The target is a DUF4412 domain-containing protein from Enterobacteriaceae.

Target sequence: MRIDTLEEETGMKFSSAIMALAPVAGNAAKDHSIELKCEKIKVTVFDKKGAIFIDSIPSKDGPSKMDHVKVEQTEMMGFPVIKTRFVAYPEMGGTYGLYNLYTYDDGQPAVLTSEWLNADDQPMRPVKSYECSKPVEKMQTMPDIQSIGEMRGQ

Starting minibinder sequence: PVTWKSLDKMSLEKLKELYERVKREYEASKKGYETGNGSYTRHELIAAEVFFQEFEAYYKKREEEEQ

All structures and outcomes here are computed predictions, and none has been confirmed by experiment.

We begin with Val50→Phe, in the binder's third helix, and this mutation is expected to enhance affinity. Valine rests against the target's Val111 alone. Phenylalanine keeps that contact and also reaches Pro109, Ala110 and Glu131, so the ring probably helps by covering surface that valine leaves open. This design becomes the incumbent, the best so far, on which we build until another beats it.

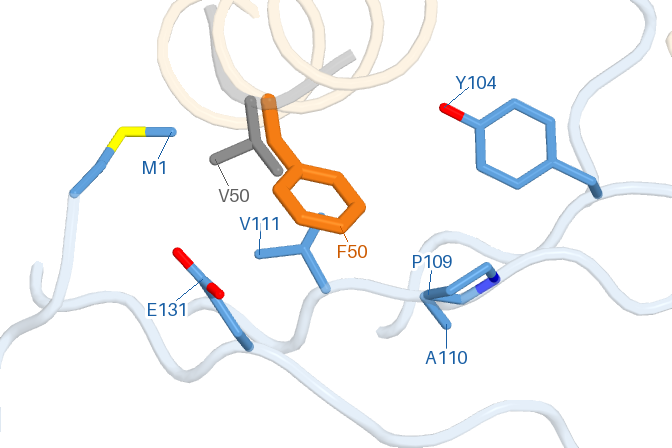
Val50→Phe, with the old side chain in gray, the new one in orange, and target residues including Pro109, Ala110, Val111 and Glu131 in blue. Only one of the repeated predictions is pictured each time, with dashes for its possible hydrogen bonds; only those that persist from model to model count as bonds in the text.

Next comes Ile46→Ala, one turn back along that helix, and predicted affinity holds about level. Alanine gives up most of isoleucine's contact with the target's Thr113 and Val127, while the binder's Arg42 gains a salt bridge to target Glu115. Perhaps the two effects cancel. The incumbent stays.

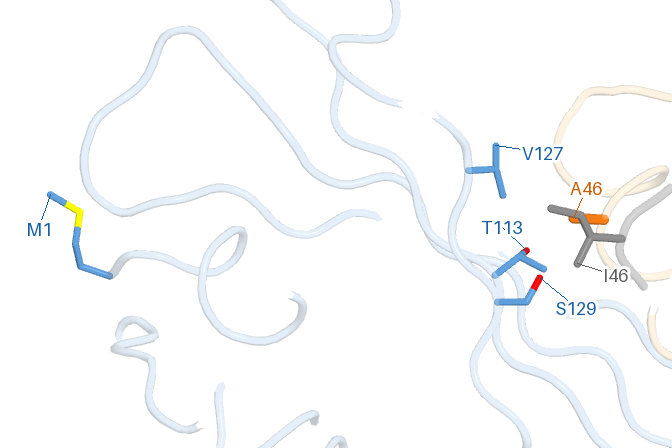
Ile46→Ala beside target Thr113, Val127 and Ser129.

With Leu7→Val, Glu25→Asn, Ala48→Pro and Glu54→Tyr together, the modelled interaction gets much weaker. Val7 still meets the target's Phe79, and Tyr54 lies against its Gln108 and Pro109, but Asn25 loses hold of target Met77. Proline lands inside the third helix, where it cannot donate a backbone hydrogen bond. That makes it a natural suspect, though this step cannot single it out.

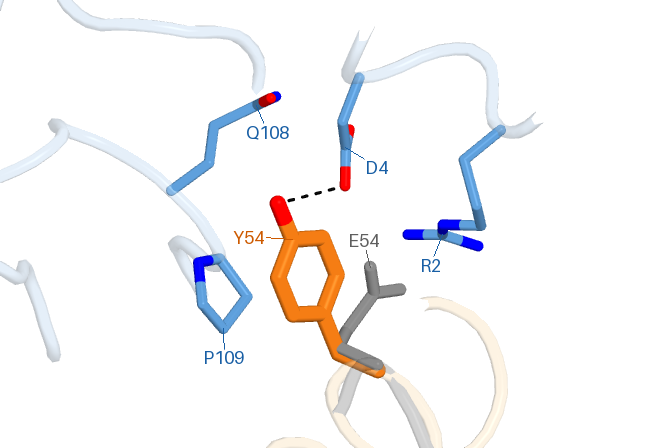
Glu54→Tyr near target Gln108 and Pro109, with the old binder laid onto the new pose.

Now take Leu18→Trp, Tyr40→Leu, Glu49→Phe and Phe51→Met, a set expected to reduce affinity. Trp18 reaches the target's Gly78 and Phe79, while Leu40 and Phe49 find no lasting partner. In the third helix, Met51 trades target Val81 and Tyr102 for Met77 and Phe79. A flexible chain may fill this hydrophobic patch less well than a ring, although the other mutations could share the blame.

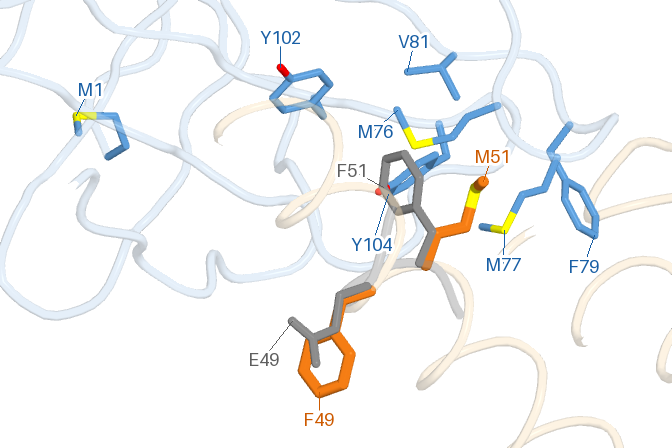
Phe51→Met and Glu49→Phe, with target Met76, Met77, Phe79, Val81, Tyr102 and Tyr104.

Pairing Trp4→Tyr with Glu25→Met weakens the modelled interaction. In the first helix, tryptophan spans the target's Phe79, Tyr104, Asp106 and Gln108, and the smaller tyrosine keeps only Phe79 and Gln108. Met25 touches target Met77 just as glutamate does, so the shorter reach at position 4 is the likelier explanation.

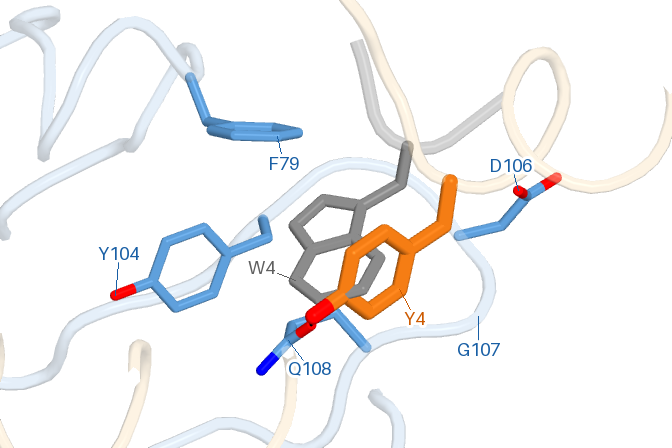
Trp4→Tyr among target Phe79, Tyr104, Asp106 and Gln108.

The next step combines Asp8→Gly, Ser29→Ala, Lys61→Arg and Gln67→Ala, and the modelled interaction gets stronger. None of these positions, spread over the three helices and the tail, holds a contact with the target before or after, so their contacts do not explain the gain. The effect may be indirect: the binder's Trp4 and Lys5 now form backbone hydrogen bonds to target Asp105, and Lys5 gives up its bond to Asp106. All four mutations enter the incumbent.

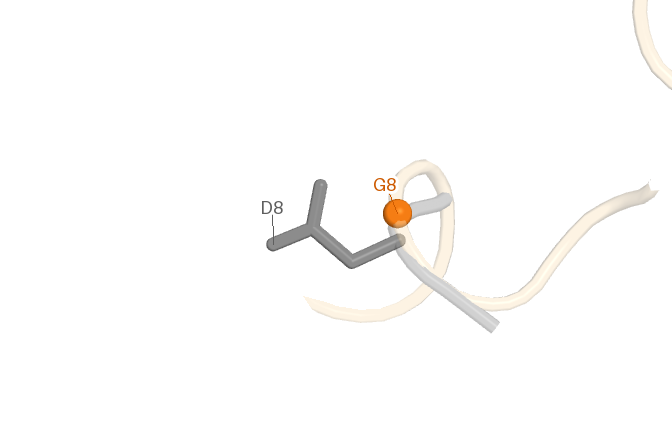
Asp8→Gly, with no target residue near enough to be drawn.

Arg42→Lys and Phe51→Tyr, both in the third helix, are together expected to reduce affinity. Lysine preserves the contact with target Val127. Tyr51 makes a hydrogen bond to the backbone of target Tyr102 but leaves Met76, Met77 and Phe79 behind. The new polar bond may be poor compensation for that hydrophobic packing.

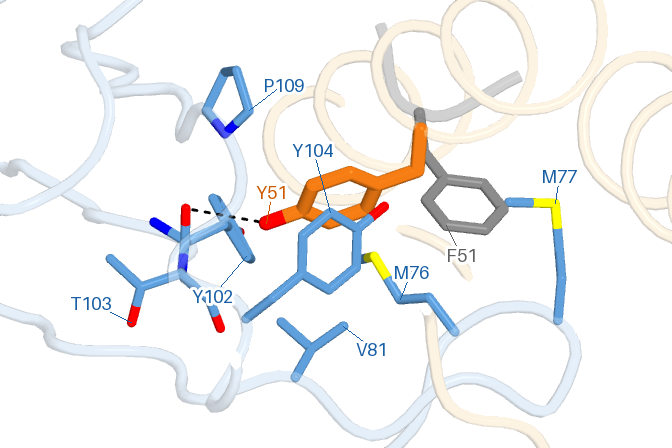
Phe51→Tyr with target Met76, Met77, Tyr102 and Tyr104.

When Leu7→Tyr, Glu25→Met, Tyr26→Leu and His43→Arg arrive together, the modelled interaction becomes far weaker. The first three all find the target's Phe79 or Met77. But look at His43, early in the third helix: it hydrogen-bonds to Asn100, Thr113 and Glu115 on the target's strands. Arginine replaces that network with a salt bridge to Glu115. The compact histidine ring plausibly fits this polar site better, though the mutation is not tested alone.

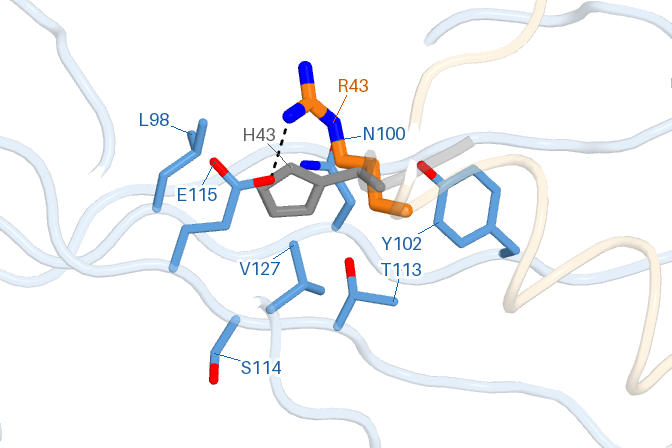
His43→Arg facing target Asn100, Thr113, Glu115 and Val127.

Then we have Phe50→Ile with Phe55→Leu, and affinity is expected to fall. Ile50 retains the target's Val111 and Glu131 but loses Pro109 and Ala110, and Leu55 no longer reaches target Phe79. Both third-helix positions remain hydrophobic, which suggests that size and shape matter here too.

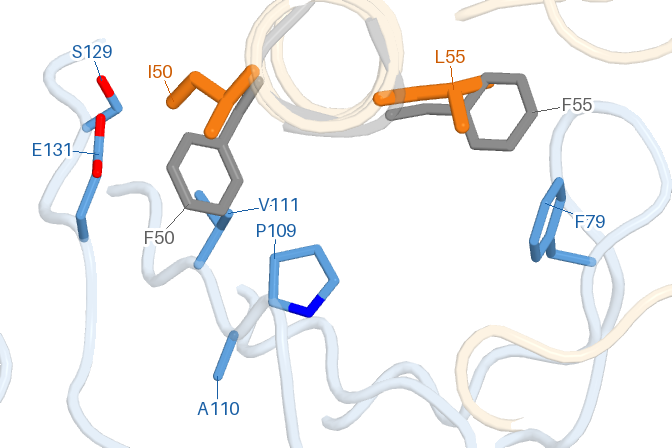
Phe50→Ile and Phe55→Leu, with target Phe79, Pro109, Ala110, Val111 and Glu131.

Glu25→Lys, Gly32→Ala, Phe50→Val and Glu54→Arg leave the modelled interaction essentially unchanged. Lys25 still touches target Met77, and Ala32 stays off the interface. Valine at 50 again meets only target Val111, undoing the earlier gain in coverage. Meanwhile, Arg54 removes a negative charge near the target's Glu131 and hydrogen-bonds to the backbone of Pro109 and Ala110, which may make up for the missing ring. We keep the incumbent.

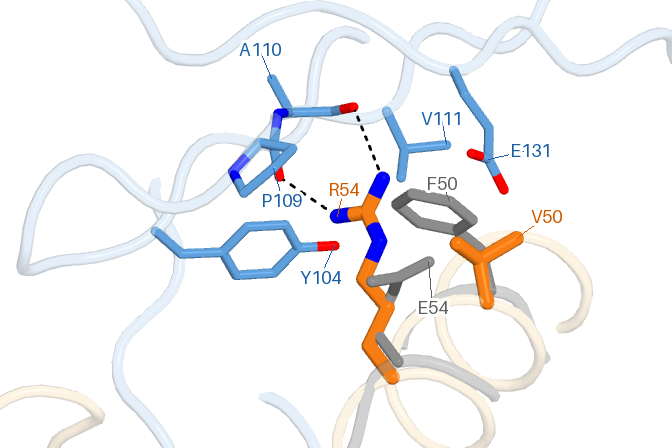
Phe50→Val and Glu54→Arg beside target Pro109, Ala110, Val111 and Glu131.

Glu44→Asp, on its own in the third helix, makes little difference to predicted affinity. The shorter acid keeps the salt bridge to the target's Lys83 and adds hydrogen bonding to its Tyr102. Either length apparently serves the charge pair, and the extra bonding brings no net benefit. Glutamate remains in the incumbent.

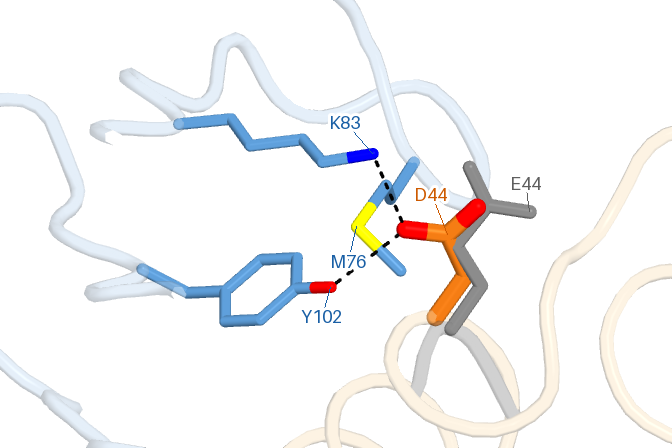
Glu44→Asp with target Met76, Lys83 and Tyr102.

Now Ile46→Ala returns alongside Glu54→Ser, and the pair is expected to enhance affinity. As before, Ala46 only grazes the target's strand surface, and binder Arg42 gains its salt bridge to target Glu115. Ser54 keeps the contact with target Pro109 without placing a negative charge beside Glu131. Since the alanine alone is neutral in an earlier incumbent, relief of that repulsion is a reasonable reading, though the two mutations may cooperate. Both are carried forward.

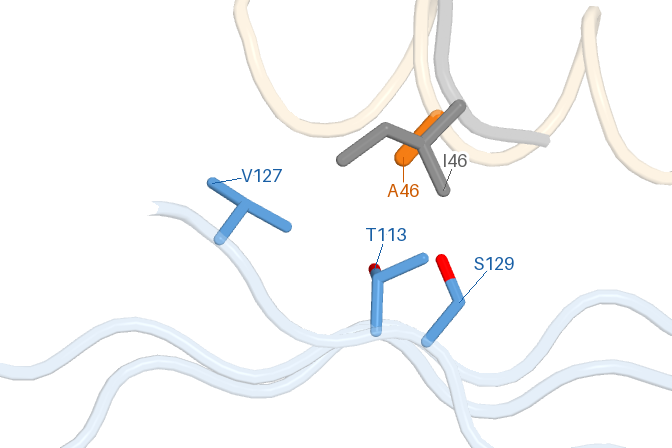
Ile46→Ala opposite target Thr113, Val127 and Ser129.

Under Leu7→Gln and Phe55→Leu, the modelled interaction weakens sharply. Leu7 and Phe55 converge on the target's Phe79 from the first and third helices, and neither replacement keeps that contact. Gln7 merely brushes target Asp106 and Gly107, and binder Thr3 loses its hydrogen bond to target Asp105. The pair seems to dismantle part of the hydrophobic cover around Phe79.

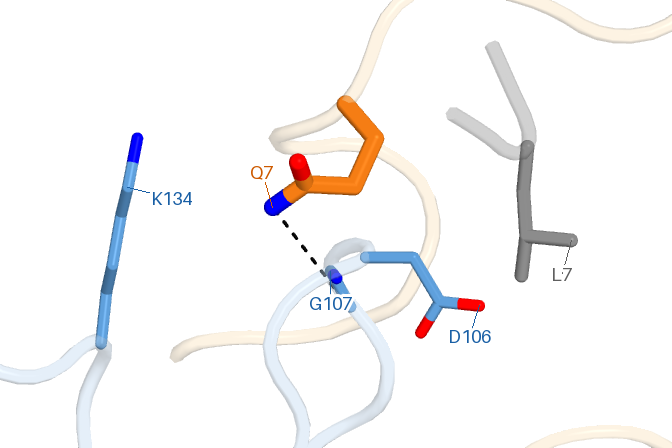
Leu7→Gln near target Asp106, Gly107 and Lys134, with the old binder laid onto the new pose.

The single mutation Phe51→Trp is expected to reduce affinity greatly. The larger ring keeps the target's Met76 and Tyr104 and picks up Val81, Tyr102 and Val111, but lets go of Met77 and Phe79. The binder's Thr3 and Trp4 also lose their hydrogen bonds to target Asp105, as backbone bonding shifts to Asp106. So touching more residues need not mean a better fit; the indole may be too bulky to sit here without disturbing its neighbours.

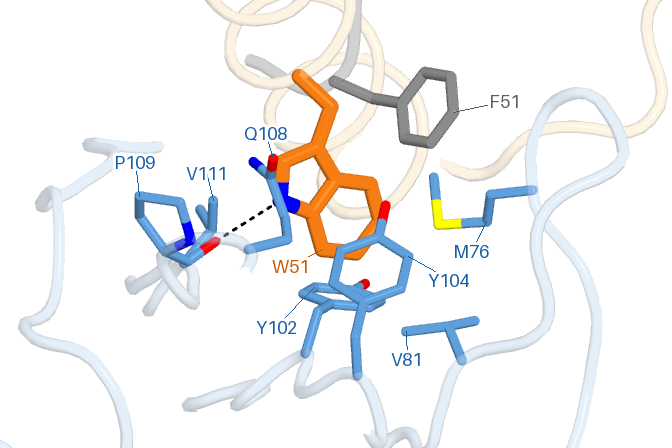
Phe51→Trp among target Met76, Val81, Tyr102, Tyr104 and Val111.

With Arg42→Gln, near the start of the third helix, the modelled interaction is about as strong as before. Glutamine gives up the salt bridge to the target's Glu115 and the contact with Pro123, but stays against Val127 and hydrogen-bonds to its backbone. That salt bridge therefore looks replaceable. The incumbent retains arginine.

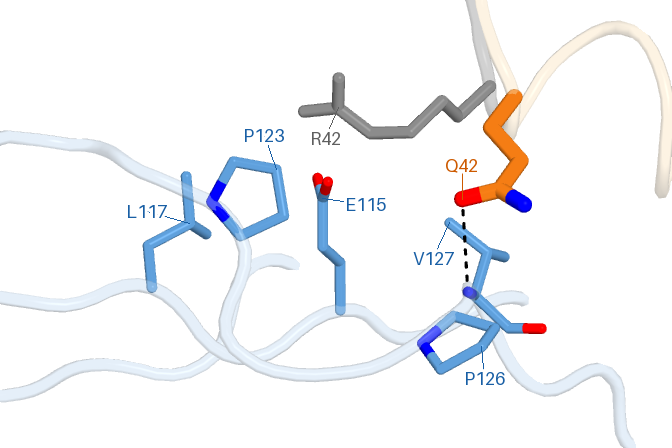
Arg42→Gln with target Glu115, Pro123 and Val127.

Combine Tyr40→Ser, Arg42→Lys, His43→Ser and Ala48→Tyr, and expected affinity drops steeply. Ser43 hydrogen-bonds to the target's Asn100, Tyr102 and Thr113 but lacks histidine's broad packing, and neither it nor Lys42 holds target Glu115. Ser40, in a loop, makes no lasting contact, while Tyr48 puts a large ring against target Met76 and Met77. Either the depleted polar site or the added bulk could be responsible.

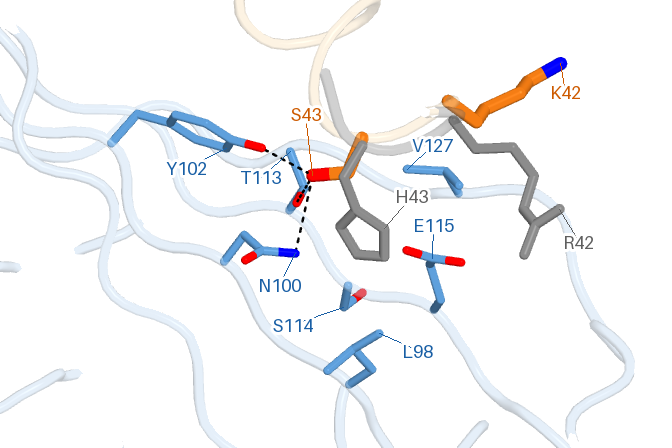
His43→Ser and Arg42→Lys, with target Asn100, Tyr102, Thr113, Glu115 and Val127.

The best design overall thus carries Asp8→Gly, Ser29→Ala, Ile46→Ala, Val50→Phe, Glu54→Ser, Lys61→Arg and Gln67→Ala. Its modelled interaction is much stronger than that of the starting design, and its interface is predicted with confidence.

Final sequence: PVTWKSLGKMSLEKLKELYERVKREYEAAKKGYETGNGSYTRHELAAAEFFFQSFEAYYKRREEEEA

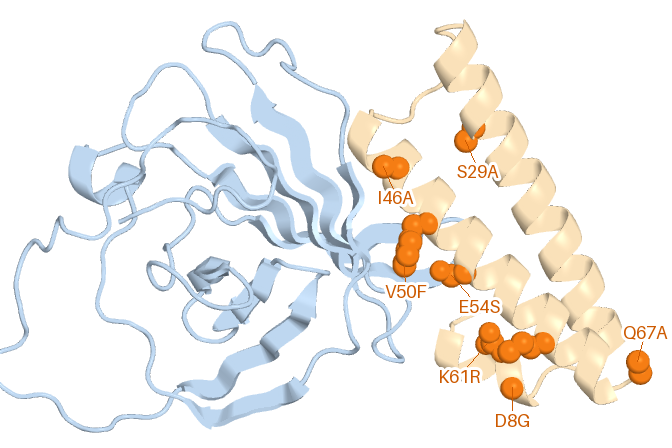
The whole final complex, with the target in pale blue, the binder in pale orange, and side chains that differ from the start as orange spheres.

So what does this target want from a binder? The predictions favor well-fitted hydrophobic cover over the target's Met76, Met77, Phe79 and Tyr104, supplied chiefly by the binder's Trp4, Leu7, Phe51 and Phe55. Position 51 looks especially selective for phenylalanine: tryptophan alone is very costly, and methionine and tyrosine each appear in a design predicted to bind less well. Nearby, the binder's N-terminal residues hydrogen-bond to target Asp105.

Along the third helix, the predictions favor histidine at 43 against the target's Asn100, Thr113 and Glu115, and accept either acid at 44 opposite target Lys83. They favor phenylalanine at 50, spreading over target Pro109 to Val111, and apparently a residue without negative charge at 54, beside target Glu131. Binder positions 42 and 46 are more forgiving, accepting glutamine and alanine respectively.

What they discourage, on the less direct evidence of combined mutations, is shrinking the binder's aromatic residues at 4 and 55, making position 7 polar, replacing His43, or putting proline or a bulky ring at 48.